# Minibinder designs against YciE

The target is the ferritin-like metal-binding protein YciE from Actinomycetes.

Target sequence: MTAREKVIDWLNDAHAMERALEEVLQRHAKDAEGEAEVQARIERHIDETRGQAETVRGCIESLGGDVSGSKDAFAKMFGAMQGMANRPMADTMLKNALADFAAEQFEIACYRALIVACQEIGEEDVAFRLTDILHEEESMAQFLDQHLPGAVRAALVDSQ

Starting binder sequence: DRDIDRLQLRFFKRVVEFLDAVDEGEDEEETKRRFRAAVAAAREILRSTGDPNTRLYAYFTALAMAAVFNEDFGEDLDEEIEDLLEDDD

The two are predicted to dock like this:
Amino acid sequence: MTAREKVIDWLNDAHAMERALEEVLQRHAKDAEGEAEVQARIERHIDETRGQAETVRGCIESLGGDVSGSKDAFAKMFGAMQGMANRPMADTMLKNALADFAAEQFEIACYRALIVACQEIGEEDVAFRLTDILHEEESMAQFLDQHLPGAVRAALVDSQ
Amino acid sequence: DRDIDRLQLRFFKRVVEFLDAVDEGEDEEETKRRFRAAVAAAREILRSTGDPNTRLYAYFTALAMAAVFNEDFGEDLDEEIEDLLEDDD
Repeated sequence: MTAREKVIDWLNDAHAMERALEEVLQRHAKDAEGEAEVQARIERHIDETRGQAETVRGCIESLGGDVSGSKDAFAKMFGAMQGMANRPMADTMLKNALADFAAEQFEIACYRALIVACQEIGEEDVAFRLTDILHEEESMAQFLDQHLPGAVRAALVDSQ
Repeated sequence: DRDIDRLQLRFFKRVVEFLDAVDEGEDEEETKRRFRAAVAAAREILRSTGDPNTRLYAYFTALAMAAVFNEDFGEDLDEEIEDLLEDDD
């Protein structure tokens, strides 16, 4: 597989990731009813996620690729992350925050890898567009980090 | 930090390679090999940073990969992830 073909394949992974995340975020926004600041930020991120999927599709097409419908393992992985966070009602907001934060960190890593890969093959316009997505994901990760860091860390430390 | 960024890129690449094996219907041996390569990359991240958020990301991603593998092949790979929490201290 050529470097260009690998980049197209990774962009398809990112596209599948964005599609899977939108549905998860819609459930988490509903769960955040009563937490107005959190709910509004999640709802804004749903809009960002939709725009990101459109941007990634455009990048795939600009490189001569097609959007693939065969990336089911990303949906399975995000479903598994959600299953770990969506255990019975006690802790719903904490478990959703854990899943969302893990997803954001994975997205940040994904877009950092894609930006480097695009730069290596000389596709600087694509790298620029993906950098805008990375900034959105970093902003959401920062929001989550500011709002739930103590509860997440306490849960991990107490599990020793 | 440039070193942690390179480790995160390596981890991402290996996670994608594992997910590709699942989607392409690779046999159990090859899929497990890719799973283990991704877990090794997660371990390198955990050895390289004390940042709780980065460590949580590596751990939950590895657990999710194990869940995907276990669903497809009926094996229990959770033990290979278990010691990620028990590193060092």

All structures and binding outcomes described here are computational predictions, not measurements.

## Y57->N

Y57, on the binder's third helix, lies against target residues Q105, F106 and A109. With asparagine there, predicted binding is essentially unchanged, so the starting sequence remains the working design. N57 reaches only Q105, and binder D20 loses its salt bridge to target K71. The tyrosine's broader contact apparently brings little net benefit.

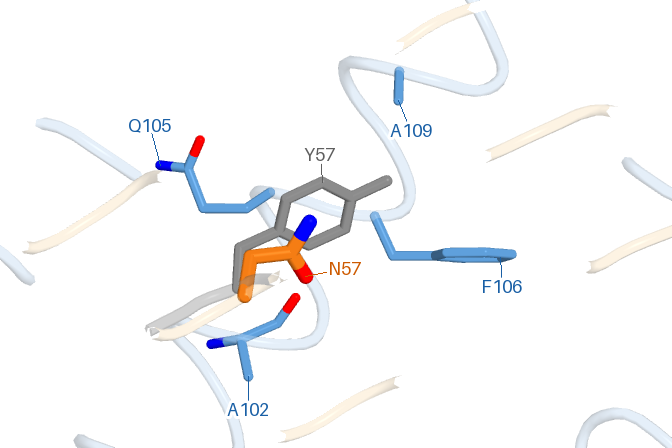
Y57->N beside target A102, Q105, F106 and A109, with the old side chain gray, the new one orange and target residues blue. The close-ups each come from a single predicted structure, whose polar contacts are dashed; a bond that most other predictions lack is treated as absent in the text.

## D23->Y

D23, on the binder's first helix, touches target K71, D72 and A73, hydrogen-bonding to the backbone of the last two. Tyrosine leaves predicted affinity about the same and is not kept. Y23 meets target S70 and D72, and the hydrogen bonds and the salt bridge from binder D20 disappear. New contacts elsewhere, including binder F60 with target M81, may compensate.

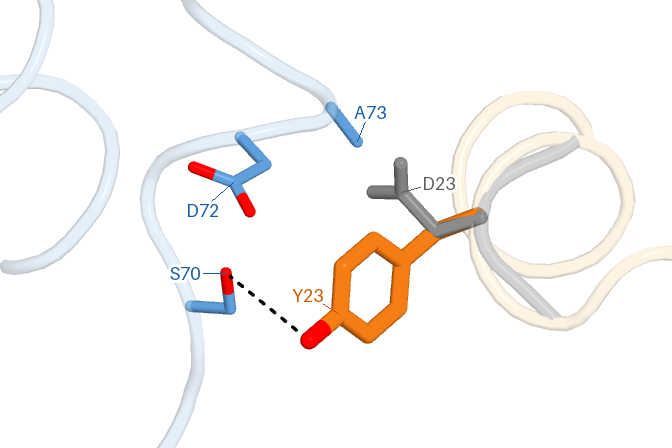
D23->Y near target S70, D72 and A73, with the old binder superimposed on the new pose.

## L9->F

L9, on the binder's first helix, rests against target A113. The phenylalanine design is predicted to bind more tightly and becomes the working design. F9 retains A113 and also reaches target W10, probably because its larger, flat ring can span the nonpolar surface between them.

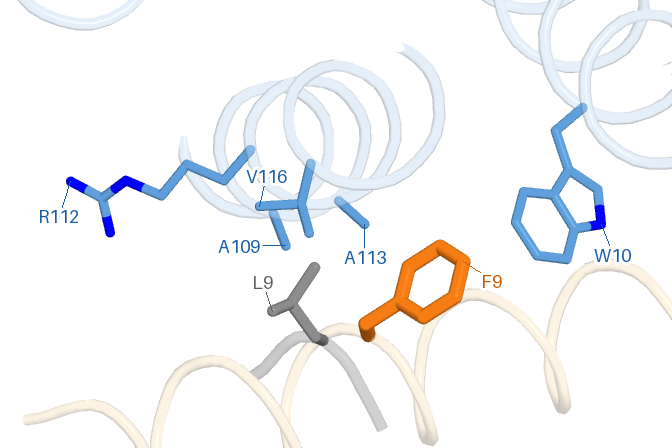
L9->F among target W10, A109, R112, A113 and V116.

## Y57->R

In the working design, binder Y57 contacts target A102, Q105 and F106. Arginine is predicted to diminish binding and is dropped. This variant cannot be placed reliably on the target, so its contacts are unknown. A long, charged side chain may suit this largely nonpolar patch less well than neutral tyrosine or asparagine.

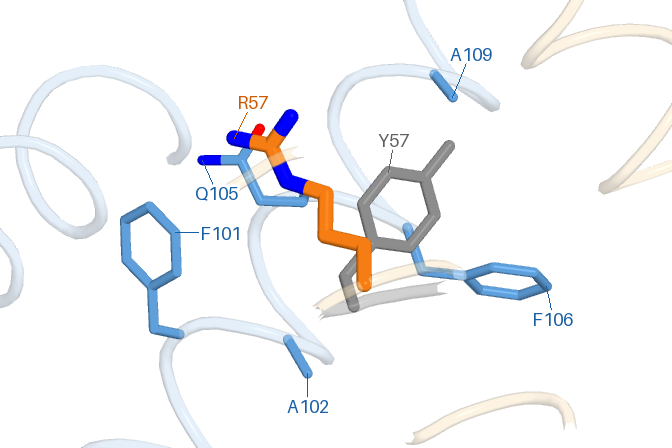
Y57->R near target F101, A102, Q105, F106 and A109, with the variant superimposed on the earlier design's pose.

## T61->V

T61, on the binder's third helix, touches target M81. Predicted affinity increases with valine, which joins F9 in the working design. V61 has the same partner, so the gain likely comes from chemistry: valine keeps threonine's branched shape but presents a methyl group to the methionine in place of a hydroxyl that is costly to bury.

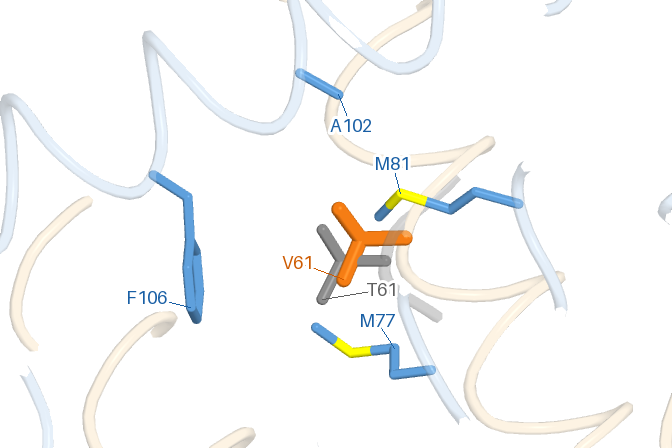
T61->V among target M77, M81, A102 and F106.

## F9->G

Binder F9 spans target W10 and A113. With glycine, predicted binding is reduced, and F9 stays. G9 makes no consistent contact with the target. Removing the ring presumably leaves this patch uncovered, and glycine may also loosen the helix.

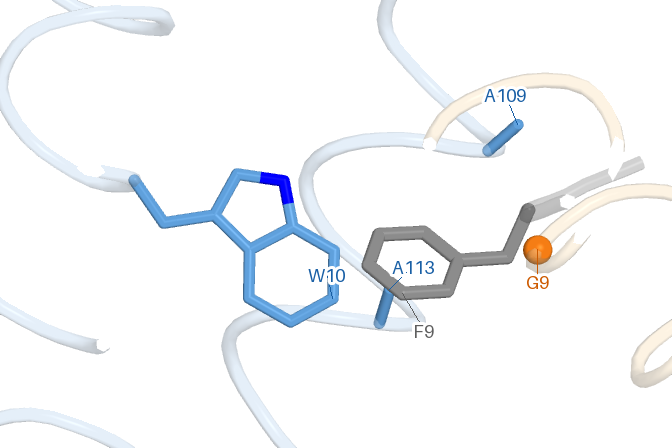
F9->G near target W10, A109 and A113.

## A67->P

A67, on the binder's third helix, only grazes target A80. The proline design is predicted to bind more weakly and is set aside. P67 sits more fully against A80, and binder F12 gains target A109. However, proline lacks the amide hydrogen needed for helical hydrogen bonding, and the resulting strain may outweigh those contacts.

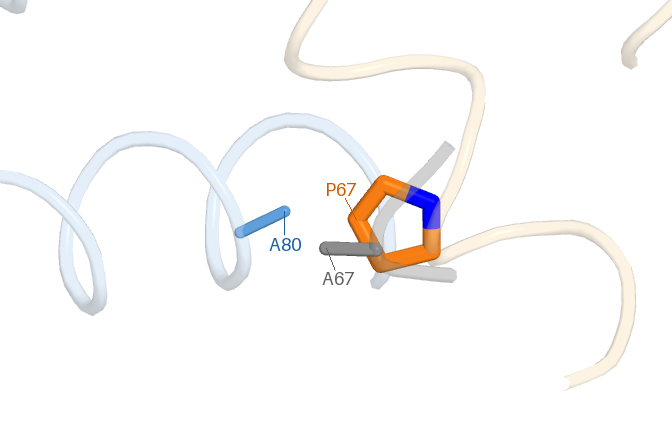
A67->P beside target A80.

## A67->L

Leucine is next to replace binder A67 and its light contact with target A80. Predicted affinity decreases sharply, so alanine stays. L67 reaches target M84, while binder A64 and V68 both lose target M77. The extra bulk seems to shift the helix away from a more valuable contact.

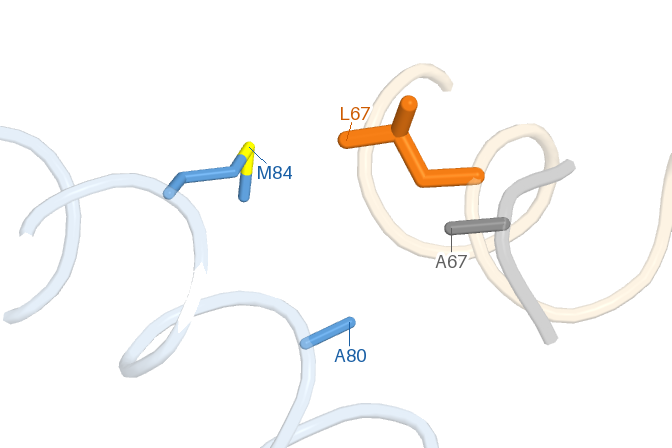
A67->L near target A80 and M84.

## N53->D

N53, on the binder's third helix, touches target F101 and hydrogen-bonds to target D145. Aspartate makes no appreciable difference to predicted binding and is not adopted. D53 keeps F101 but trades the hydrogen bond for a close approach of like charges. The contacts do not explain why this costs so little.

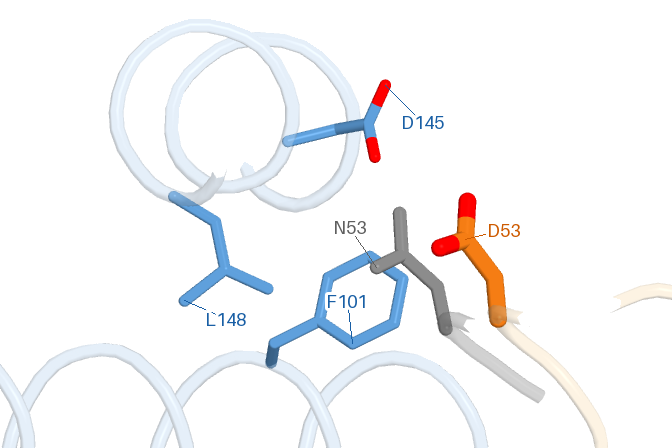
N53->D near target F101, D145 and L148.

## A67->F

This change puts phenylalanine where binder A67 brushes target A80. Predicted binding is reduced, and the working design stands. F67 lies against A80, but binder A64 loses target M77, and binder V22 and D23 lose a contact and a hydrogen bond, respectively, with target A73. As with leucine, a large side chain here appears to unsettle the fit elsewhere.

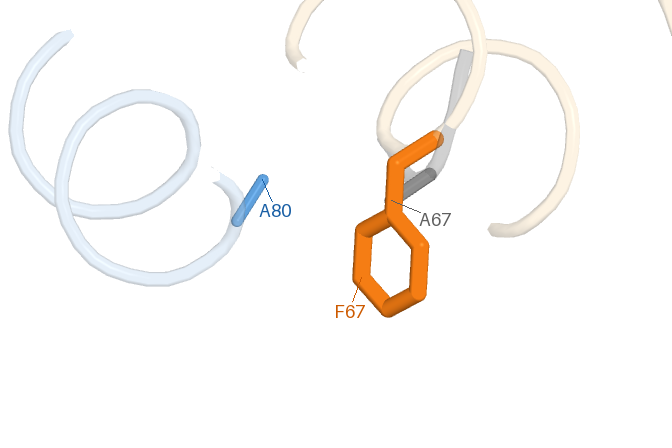
A67->F beside target A80.

## A64->G

A64, on the binder's third helix, nestles against target M77 and M81. Glycine is predicted to boost binding and is carried forward. G64 only skims target M77, A80 and M81, and binder D72 loses its salt bridge to target K76, but binder V61 now reaches M77. Removing the methyl group may let the helix settle differently against the methionines.

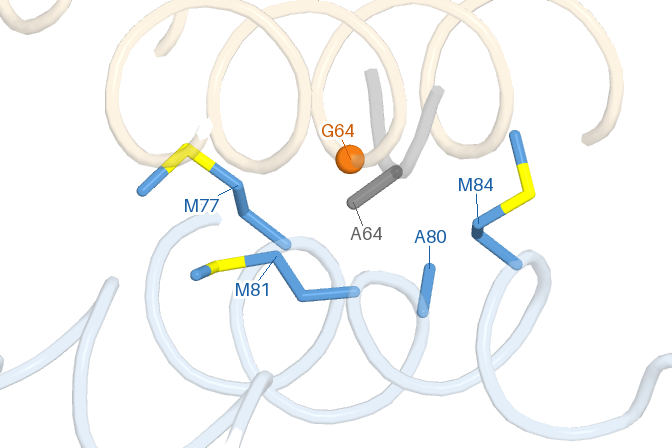
A64->G among target M77, A80, M81 and M84.

## F60->I

F60, on the binder's third helix, covers target L98, A99 and A102. Predicted affinity decreases with isoleucine, so F60 is retained. I60 touches target M81, L98 and A102 but misses A99, and binder V61 loses target M77. Although binder L56 gains L98, the shorter, branched side chain probably fills this site less well than the ring.

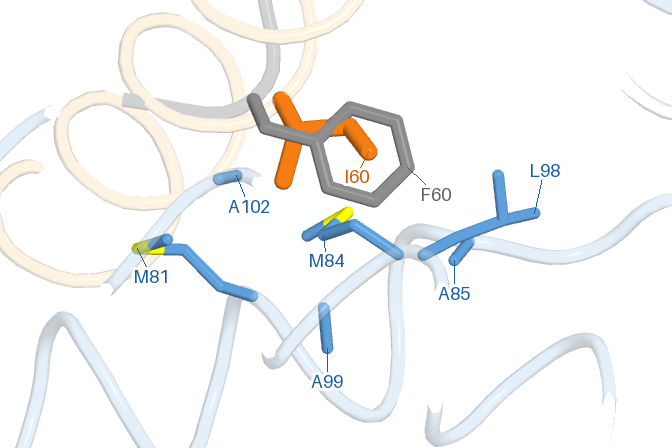
F60->I among target M81, M84, L98, A99 and A102.

## Y57->A

Binder Y57 now leans on target Q105 and F106. With alanine, predicted binding is improved, and this becomes the working design. A57 contacts target A102 and Q105. On the binder's first helix, Q8, F11 and F12 gain target A109, F106 and D13, respectively, although D23 loses some of its contacts. A small, nonpolar, helix-favoring residue may allow a closer fit than tyrosine, polar asparagine or charged arginine.

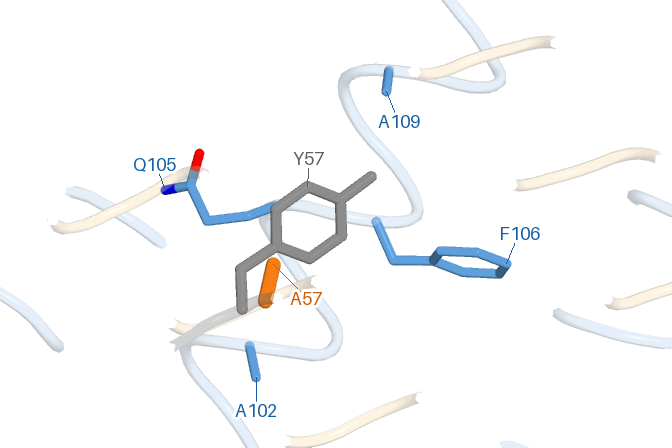
Y57->A beside target A102, Q105, F106 and A109.

## F12->W

F12, on the binder's first helix, sits among target D13, F106 and C110. The tryptophan design is predicted to bind more tightly and takes over as the working design. W12 has the same partners, and its larger ring plausibly fills the space between them better. Binder D20 regains its salt bridge to target K71, and binder D23 its hydrogen bond to the target D72 backbone, while binder M65 loses target M77.

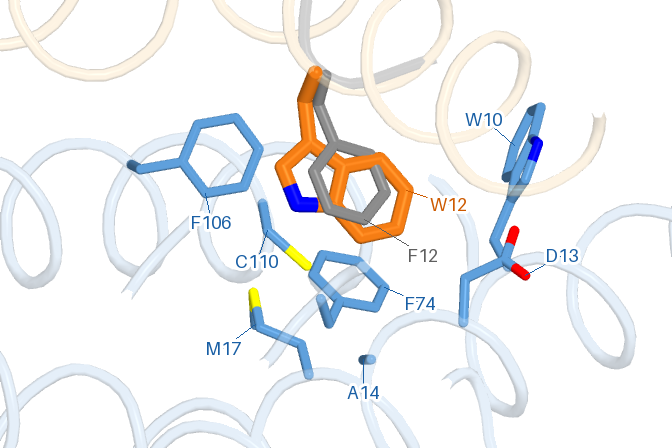
F12->W among target W10, D13, F106 and C110.

## K13->R

K13, on the binder's first helix, lies along target W10. Predicted binding is about the same with arginine, and lysine stays. R13 touches the same ring, suggesting that either long, positively charged side chain serves here.

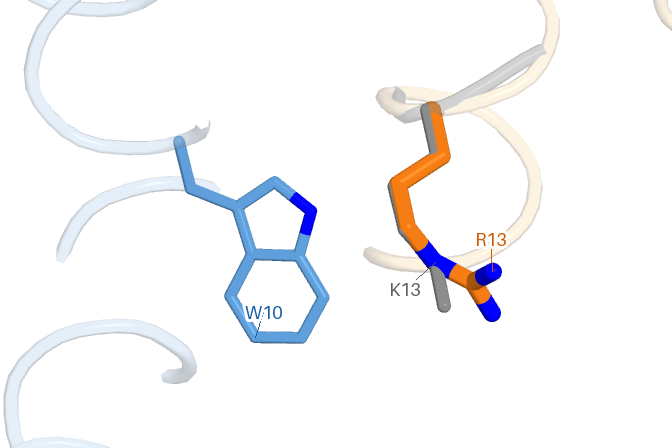
K13->R beside target W10.

## G64->M

Binder G64 makes only glancing contact with target M77, A80 and M81. Methionine leaves predicted affinity roughly unchanged and is not kept. M64 presses against those residues and reaches target F78 and A99, but binder Q8, F11 and F60 lose target A109, F106 and A99, respectively. Gains and losses may cancel. Since a long, flexible side chain matches glycine, smallness alone cannot explain glycine's advantage over alanine.

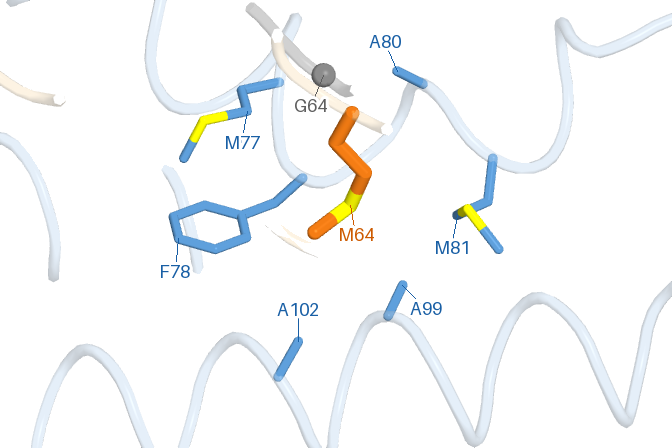
G64->M among target M77, F78, A80, M81 and A99.

## T54->I

T54, on the binder's third helix, has no persistent contact with the target. With isoleucine, predicted binding is effectively unchanged, and the working design keeps threonine. I54 does not engage the target either, so its added nonpolar surface presumably goes unused.

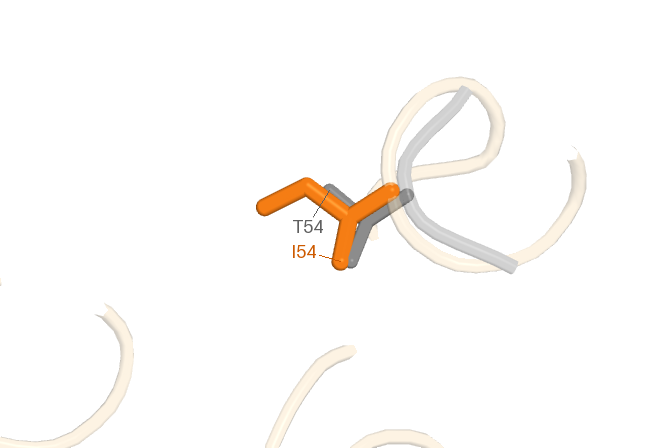
T54->I, with no target residue near enough to be drawn.

## F9->Y

Tyrosine adds a hydroxyl to binder F9, the ring spanning target W10 and A113. This design is predicted to bind much more weakly, so F9 stays. Y9 keeps A113 but loses W10. Binder W12 exchanges target D13 for A109 and A113, and binder Q8 and F11 lose target A109 and F106. The hydroxyl may be hard to accommodate, displacing the ring and the helix with it.

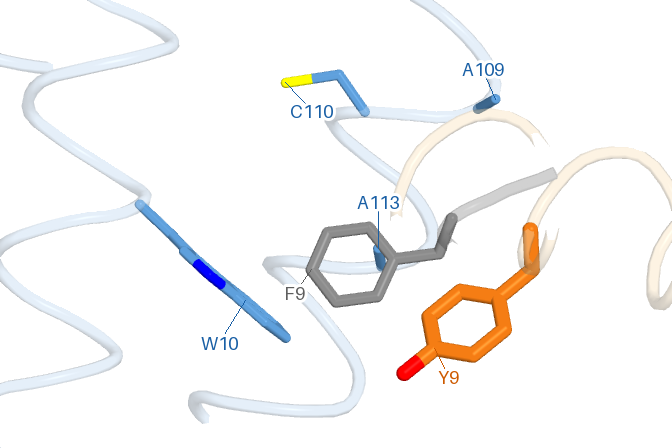
F9->Y near target W10, A109, C110 and A113.

## The final design

The best design carries L9->F, F12->W, Y57->A, T61->V and A64->G. It is predicted to bind far more tightly than the starting binder, and its interface is modelled with confidence.

Final binder sequence: DRDIDRLQFRFWKRVVEFLDAVDEGEDEEETKRRFRAAVAAAREILRSTGDPNTRLAAYFVALGMAAVFNEDFGEDLDEEIEDLLEDDD

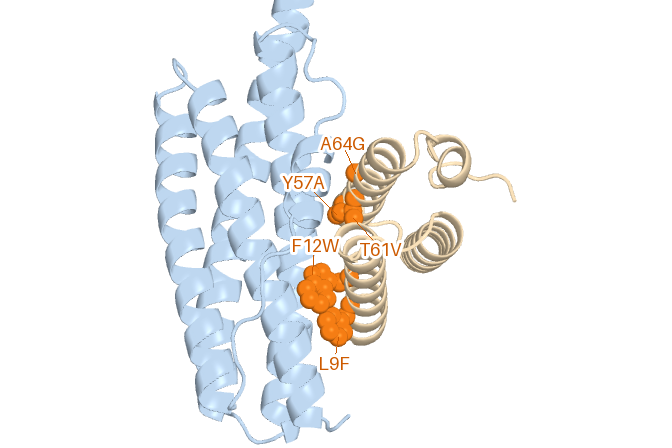
The final complex, with the target pale blue, the binder pale orange and side chains that differ from the start as orange spheres.

## What this target wants from a binder

The predictions favor a mostly nonpolar face formed by the binder's first and third helices. On the first, they favor phenylalanine at 9, spanning target W10 and A113, and tryptophan at 12, against target D13, F106 and C110. Binder F11, V15 and L19, which were not varied, extend this face over target F106, M77 and F74. Lysine and arginine serve equally at 13.

On the third helix, the predictions favor an aromatic ring at 60 over target L98, A99 and A102, valine at 61 against target M77, M81 and F106, and alanine at 57 and 67. Glycine or methionine suits 64. The polar contacts of binder positions 23 and 53 appear replaceable, and a more nonpolar residue at 54 adds nothing.

The changes to avoid, according to the predictions, are glycine and especially tyrosine at 9, arginine at 57, isoleucine at 60, and proline, phenylalanine or especially leucine at 67.